# Residue replacements in a minibinder for peroxisomal membrane protein 11C

The target is peroxisomal membrane protein 11C from Cucujiformia, and the sequence used may represent one domain of it. The site is a broad, mostly helical surface that mixes aromatic and aliphatic side chains with charged ones.

Target sequence: MLMKVLDEICLLLETYKGRDKILRTLCYTTRLIGGLQENQEIAKKLLRFSSVMSDTRATLRLLDDLPMLQYNIQYGFGSQEPDKFMAQLGVLTNVIDQVYFPIEKMAWLAEHNLISGVNNSKWDTASSICWVLSIYLTLTKTLRYIAVLRKHEKCNSK

The starting binder has 91 residues and meets the site with four helices and a loop.

Starting sequence: DPGSRLLAALALISALYSLFTDILGVSTADTIAIQKILQLITILVFAKGNRNGGGSDDDVEIVVSMRDPPEDQADDDEVLRELLREAEERA

Modelled complex:
Amino acid sequence: MLMKVLDEICLLLETYKGRDKILRTLCYTTRLIGGLQENQEIAKKLLRFSSVMSDTRATLRLLDDLPMLQYNIQYGFGSQEPDKFMAQLGVLTNVIDQVYFPIEKMAWLAEHNLISGVNNSKWDTASSICWVLSIYLTLTKTLRYIAVLRKHEKCNSK
Amino acid sequence: DPGSRLLAALALISALYSLFTDILGVSTADTIAIQKILQLITILVFAKGNRNGGGSDDDVEIVVSMRDPPEDQADDDEVLRELLREAEERA
């Protein structure tokens, strides 16, 4: 049991994706516990730990433009999708995701005072809008996949 | 601040759901949709709190750090296409 759990955790840590998910979980756990802690010294340490983890993740995300570009090129115009509507949703999502990473970089640079005259809050707001649109489009595409899969289930039970 | 606690709790639930679906190796169209719904709920809670004047730099950081790397997008797309391919083969 313990060895099996350790093996699974180590497998996650071998990839950027898995390592990021573990760091994100640590970040939110310490932030929530720190917000509930009545001892101010312990709360301060927990919130500091969460902030360091979040900063580390933000710095690593600066390199995500290139993997996104690679996927965008591979996805192309979405001819691998089952219909034209899903292809259009996928292309639009990928364009929005490609735009949002540079916007996030501007927010990061402004936050760290590496550029001047830039309002960090405006760039964070713009990136959040891009993310909401990406989530909405992706959810719409996923729901359409669910509908098609249920159609196959219905034909199977006739 | 109750608003910030709710936001952190929702973000933690989203992160745990994503982590456990990866550990258990469960990837279906439903799990992908639930993950996106959790993310959308969290950002809507953030937007509501921000309009009520309760927003903070910590709240922005929570929302910004929920974003998945591009590898997750590619993996989700492949899972959906494979599920459909398998369903078509059964038909």

All structures and judgments of binding here come from prediction, and none has been measured. Each variant is built on and compared with the template, the best design so far, beginning with the starting binder. Replaced positions always belong to the binder.

Variant 1. The replacements are L to Y at position 12 and A to H at position 15, in helix 1. Binder L12 rests on target Y28 and T29, and A15 on target R24 and Y28. The variant is predicted to be as good a binder as the template, which is kept. The tyrosine reaches target L32 and hydrogen-bonds to T29, while the histidine bonds to target T25 and the K21 backbone. Contacts lost elsewhere along helix 1 may offset these gains.

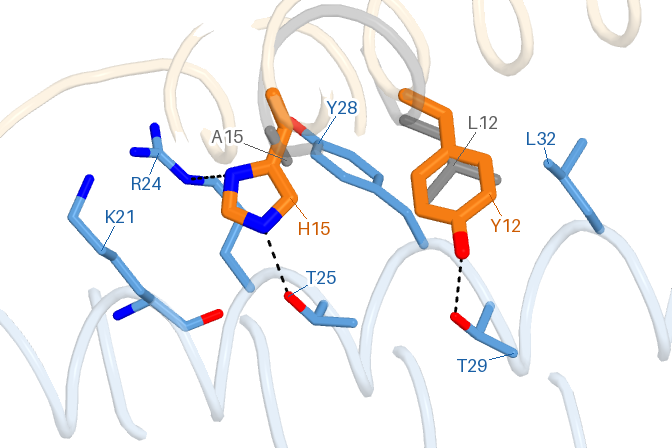
L to Y at position 12 and A to H at position 15, with old side chains gray, new ones orange, and target K21, T25, Y28, T29 and L32 blue. Each close-up shows one of several predicted models, with close polar atoms joined by dashes; the text goes by what most predictions agree on, which may be fewer bonds.

Variant 2. R to D at position 5 (helix 1) accompanies E to Y at position 61 (helix 3). The arginine touches target L36; the glutamate pairs with target R31 and hydrogen-bonds to S54, close to the like-charged D55. Modeling suggests that the binder retains its affinity, and the template stands. The tyrosine hydrogen-bonds to target D55 and E111. The aspartate takes over the salt bridge to target R31, which may even out the exchange.

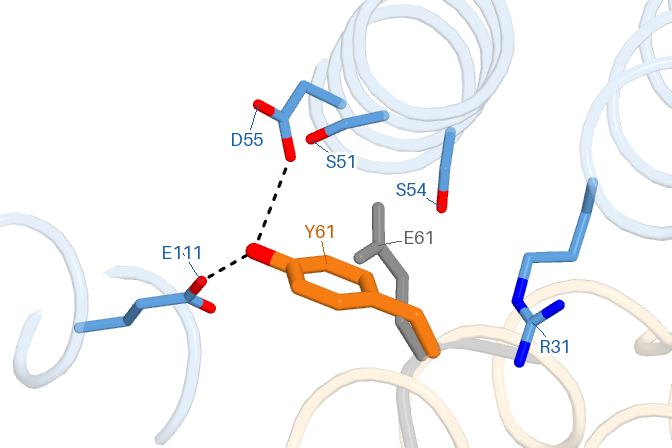
E to Y at position 61, with target R31, S54, D55 and E111.

Variant 3. I to M at position 62 (helix 3) is paired with A to R at position 87 (helix 4). The isoleucine lies against target Y28 and R31, and the alanine against target H152. Following these replacements, the target is expected to be bound less well than by the template. The methionine keeps the same partners, and the arginine adds a salt bridge to target E153. Binder D58 and E61, however, lose their salt bridges to target R31, a possible cause of the decline.

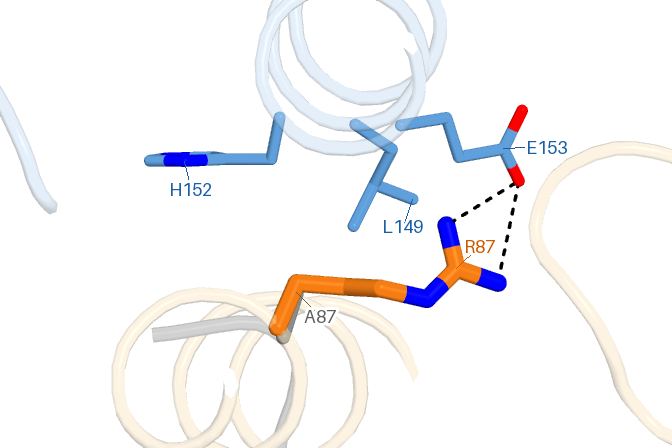
A to R at position 87, with target L149, H152 and E153.

Variant 4. Helix 1 receives A to L at position 15 and I to Q at position 23. The alanine contacts target R24 and Y28, and the isoleucine target L12. The model estimates that the pair greatly diminishes binding. The leucine extends to target K21 and T25, but the glutamine leaves target L12 and only grazes E8. Since position 15 accommodates histidine in variant 1, lost hydrophobic contact at position 23 is a plausible cause, though it is not tested alone.

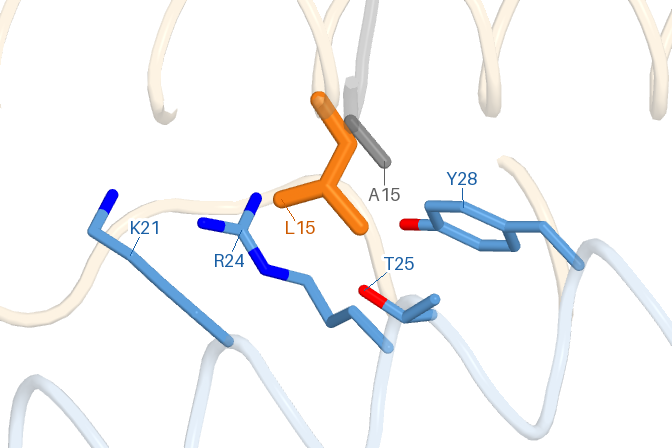
A to L at position 15, with target K21, R24, T25 and Y28.

Variant 5. The replacements are V to N at position 64 (helix 3) and L to F at position 80 (helix 4). The valine is only marginally in contact with target R61 and E104, while the leucine sits on target T142 and Y145. This is predicted to be a worse binder than the template. The asparagine hydrogen-bonds to target D124, and the phenylalanine keeps the leucine's partners. Binder L84 loses target Y145, suggesting that the ring may crowd its neighbor.

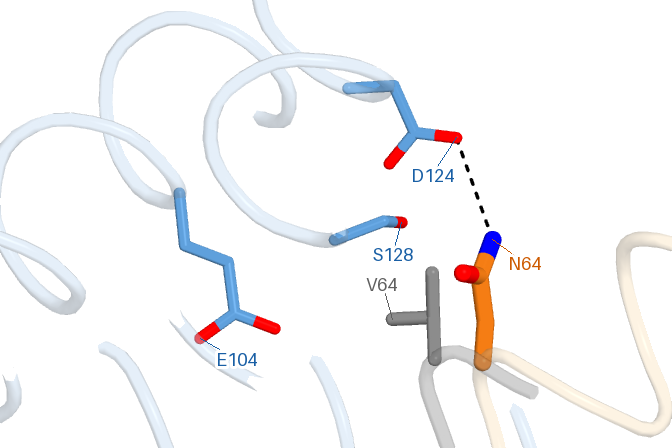
V to N at position 64, with target E104, D124 and S128.

Variant 6. A to N at position 29 (helix 2) comes with Q to H at position 73 (helix 4). The alanine touches target I146, and the glutamine lies loosely near target Y71, T93, N94, D97 and T138. Modeling suggests that the binder loses affinity. The asparagine adds target L149, and the histidine meets target Y71 and hydrogen-bonds to N94. These contacts do not explain the loss.

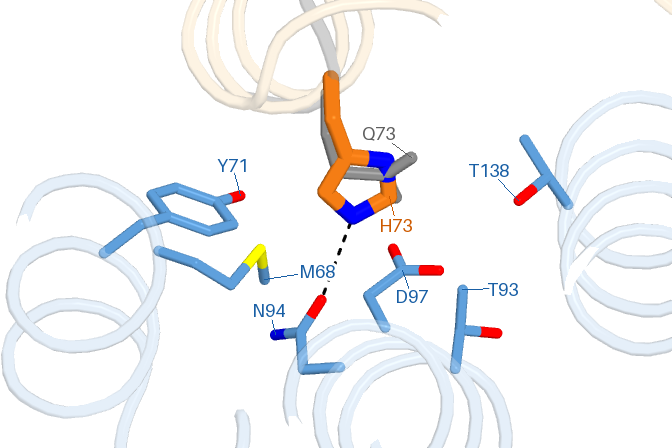
Q to H at position 73, with target Y71, T93, N94, D97 and T138.

Variant 7. L to I at position 19 (helix 1) is combined with L to G at position 80. The first leucine contacts target T25, the second target T142 and Y145. After these replacements, the target is expected to be held less well than by the template. The isoleucine shifts to target K21, and the glycine scarcely reaches target Y145. Glycine removes hydrophobic surface and tends to destabilize helices, either of which could contribute.

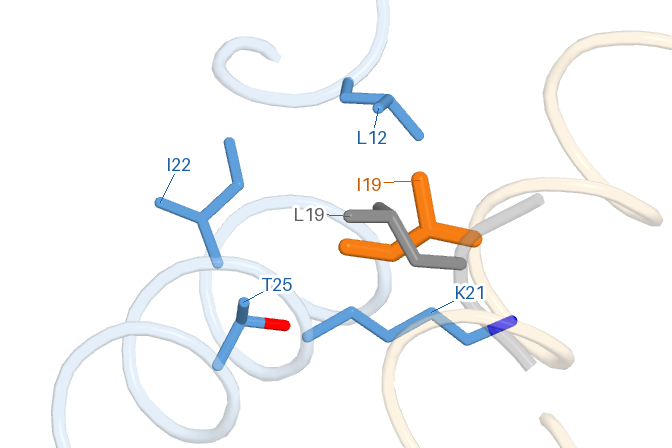
L to I at position 19, with target L12, K21, I22 and T25.

Variant 8. The replacements are D to E at position 68, in the loop before helix 4, and L to V at position 80. The aspartate forms a salt bridge with target R24, and the leucine spans target T142 and Y145. The model estimates that binding is diminished. The glutamate preserves the bridge, but binder M66 loses its backbone hydrogen bond to target R24, and the shorter valine misses target T142. Either disturbance may be responsible.

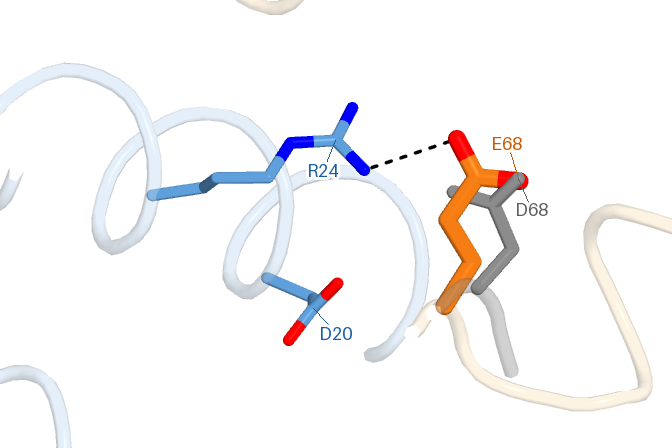
D to E at position 68, with target D20 and R24.

Variant 9. L to H at position 40 (helix 2) accompanies L to F at position 83 (helix 4). These leucines touch target I135 and L149, respectively. The variant is computed to be a worse binder than the template. The phenylalanine stays on target L149, while the histidine moves to target L139. Binder I32 and I37 lose their hold on target T142 and L139, so a polar ring may unsettle this largely hydrophobic face.

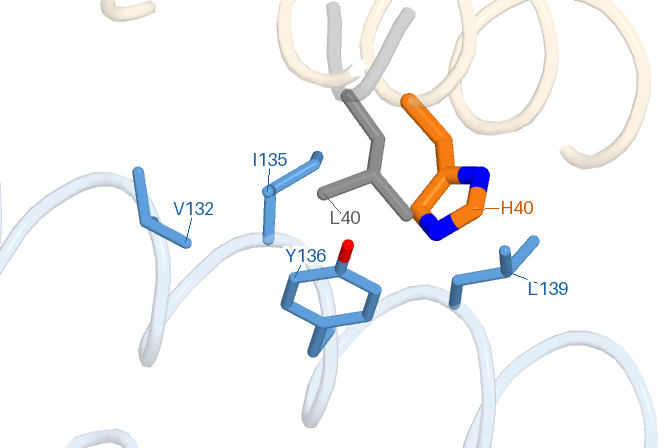
L to H at position 40, with target V132, I135, Y136 and L139.

Variant 10. L to R at position 12 is paired with A to Y at position 91, the C terminus. The leucine rests on target Y28 and T29, and the alanine just brushes target H152. Modeling suggests a large loss of affinity. The tyrosine contacts target N156, while the arginine abandons the leucine's partners for target R31 and L32. Binder D58 also loses its bridge to target R31. Lost packing and a positive charge beside that target arginine are plausible causes.

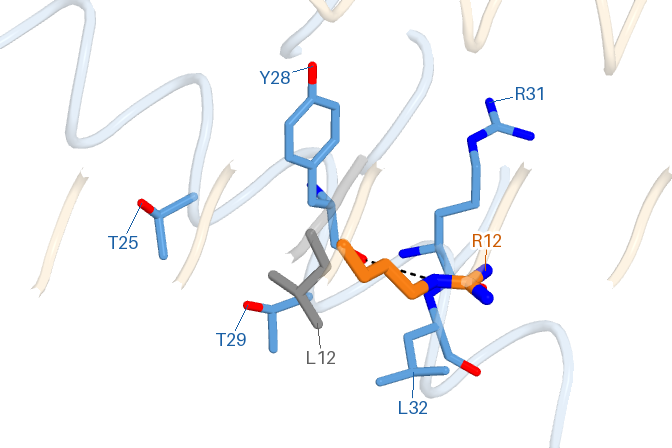
L to R at position 12, with target Y28, T29, R31 and L32.

Variant 11. The replacements are D to E at position 22 (helix 1) and P to A at position 70 (start of helix 4). The aspartate pairs with target K21, and the proline contacts target D64, P67, M68 and F101. Following these changes, the target is expected to be bound better, and the variant becomes the template. The glutamate lies along target L12, K17 and K21, forming a salt bridge with K17. The alanine gives up target P67 but makes a backbone hydrogen bond to D64. Glutamate's longer reach and the backbone NH that proline lacks may both help.

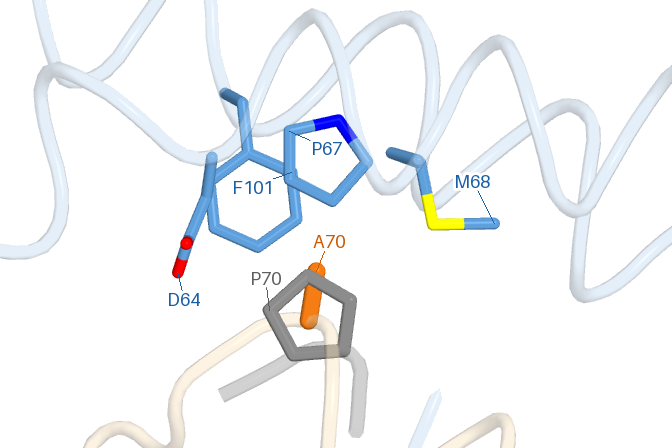
P to A at position 70, with target D64, P67, M68 and F101.

Variant 12. V to N at position 60 (helix 3) comes with A to H at position 74 (helix 4). The valine has no consistent partner on the target, and the alanine touches target Y71. The model estimates essentially no change in binding, so the template is kept. The asparagine also finds no lasting partner, while the histidine adds target M68. Loss of the hydrogen bond from binder Q73 to target T138 may cancel that gain.

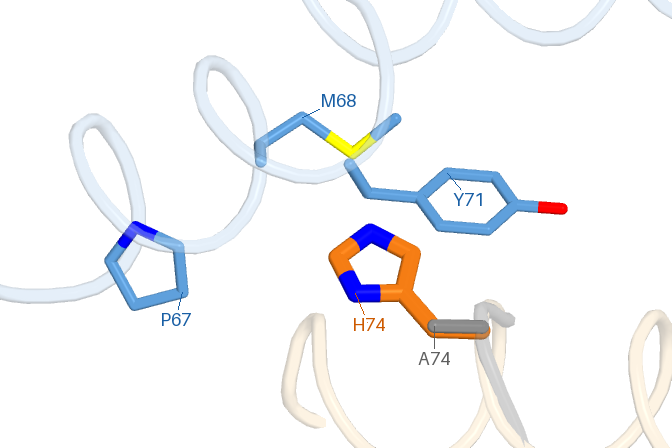
A to H at position 74, with target P67, M68 and Y71.

Variant 13. M to Q at position 66 (helix 3) is combined with E to V at position 71 (helix 4). The methionine lies against target Y28 and W131, with backbone hydrogen bonds to R24 and Y28; the glutamate skims target Y16 and K17. The variant is predicted to match the template, which remains. The valine is equally peripheral. The glutamine loses the bond to target R24 but keeps the aromatic contacts, which apparently suffices.

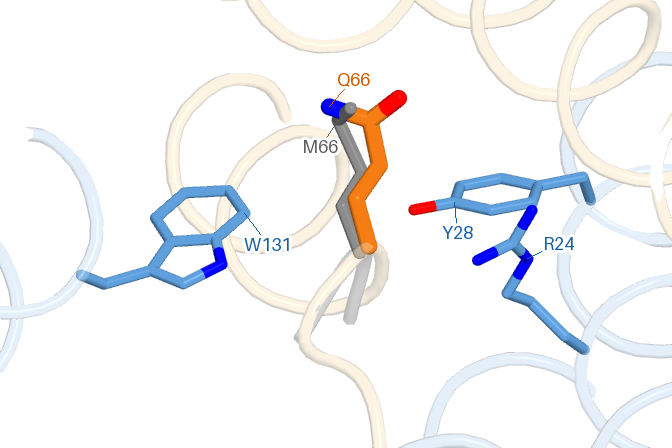
M to Q at position 66, with target R24, Y28 and W131.

Variant 14. Helix 1 receives A to F at position 9 and L to F at position 16. In the template, these residues make only glancing contact with target L32 and T25, respectively. Modeling suggests that affinity is retained, and the template stands. Neither ring engages the target more closely, which probably explains why the added bulk matters little.

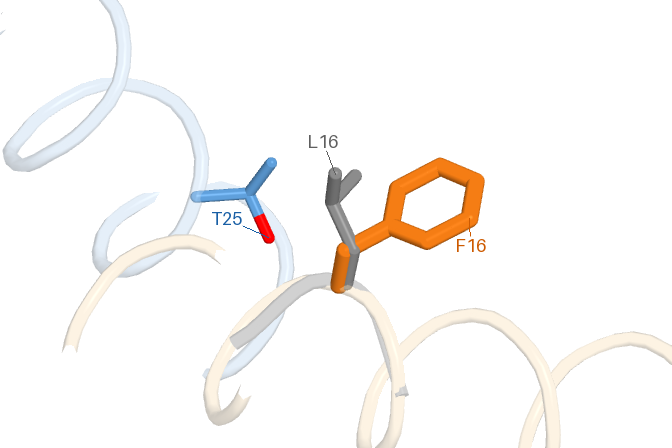
L to F at position 16, with target T25.

Variant 15. The replacements are I to L at position 32 (helix 2) and Q to D at position 73. The isoleucine sits on target T142, and the glutamine in this template hydrogen-bonds to target T138. Following these changes, the target is expected to be bound less well than by the template. The leucine nearly loses target T142, and the aspartate lies close to target D97 without the hydrogen bond. Charge repulsion and looser packing are both likely contributors.

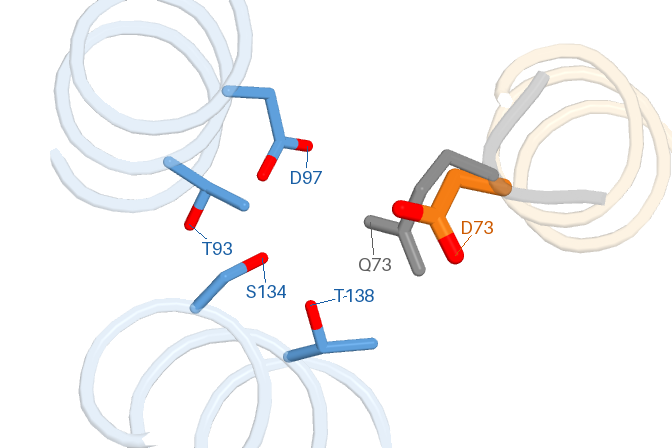
Q to D at position 73, with target T93, D97, S134 and T138.

Variant 16. Helix 4 receives D to N at position 75 and L to V at position 83. The aspartate forms a salt bridge with target K17, and the leucine touches target L149. The model estimates that binding is about the same, and the template is kept. The valine still reaches target L149, while the asparagine loses the bridge. That bridge may be dispensable because binder E22 also pairs with target K17.

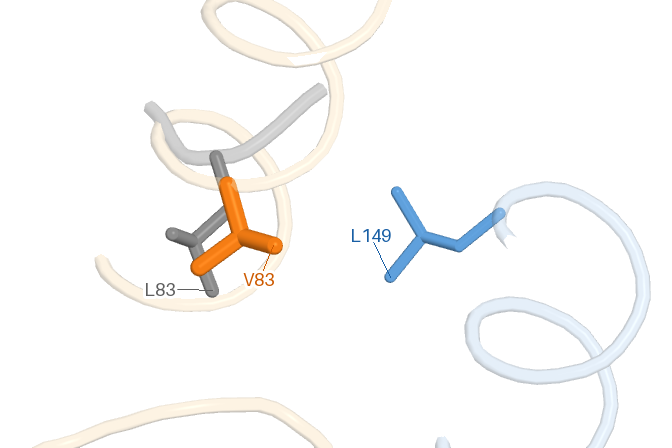
L to V at position 83, with target L149.

Variant 17. A to I at position 74 accompanies A to Q at position 91. The first alanine contacts target Y71, and the second only grazes target H152 and N156. The variant is predicted to be a better binder than the template and takes its place. The isoleucine covers target P67 as well as Y71, and the glutamine hydrogen-bonds to target H152. Binder R81 also gains a hydrogen bond to target Y71. Broader hydrophobic contact and an anchored terminus may each contribute, but their effects are not separated.

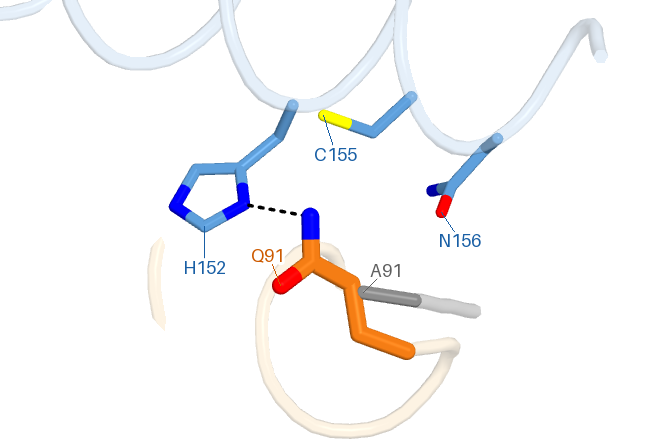
A to Q at position 91, with target H152, C155 and N156.

Variant 18. Helix 3 receives I to A at position 62 and S to A at position 65. The isoleucine lies against target Y28 and R31. The serine touches target Y28, hydrogen-bonds to S54, and makes backbone bonds to Y28 and R57. Modeling suggests that the binder retains its affinity, and the template stands. Binder A62 keeps target R31 and a backbone bond to Y28, while binder A65 keeps target Y28 packing and the bond to R57. This stretch may depend more on backbone placement than on these side chains.

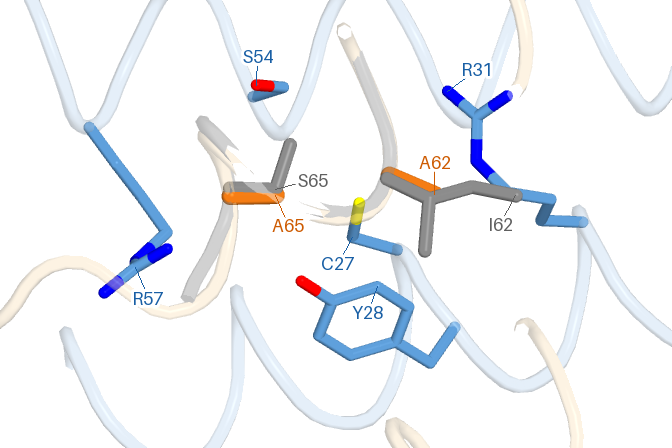
I to A at position 62 and S to A at position 65, with target Y28, R31, S54 and R57.

The best design overall is variant 17, which is predicted to bind better than the starting binder and has a confidently modeled interface. It carries D to E at position 22, P to A at position 70, A to I at position 74 and A to Q at position 91.

Final sequence: DPGSRLLAALALISALYSLFTEILGVSTADTIAIQKILQLITILVFAKGNRNGGGSDDDVEIVVSMRDPAEDQIDDDEVLRELLREAEERQ

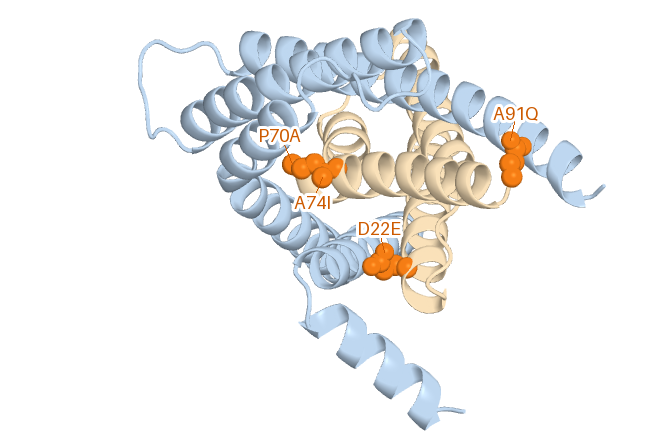
The whole final complex, with the target pale blue, the binder pale orange, and side chains that differ from the start as orange spheres.

The predictions favor a binder that covers the target's hydrophobic patches with aliphatic side chains: L12 on target Y28, I23 on target L12, I32 and L40 on target T142 and I135, and L80 on target T142 and Y145. Around these, binder R67, D68 and D77 form salt bridges with target E104, R24 and K141, although no variant removes those charges. The predicted gains come from glutamate at position 22, reaching target K17, together with alanine at 70 beside target D64, and from isoleucine at 74, over target P67 and Y71, together with a hydrogen-bonding glutamine at 91.

Because every replacement is made in a pair, what to avoid is inferred. The predictions disfavor arginine at position 12, polar residues at 23 and 40, histidine or aspartate at 73, and larger or smaller substitutes for leucine at 80. They tolerate phenylalanine at positions 9 and 16, alanine at 62 and 65, and valine at 83, and they do not reliably reward added contacts that displace existing ones.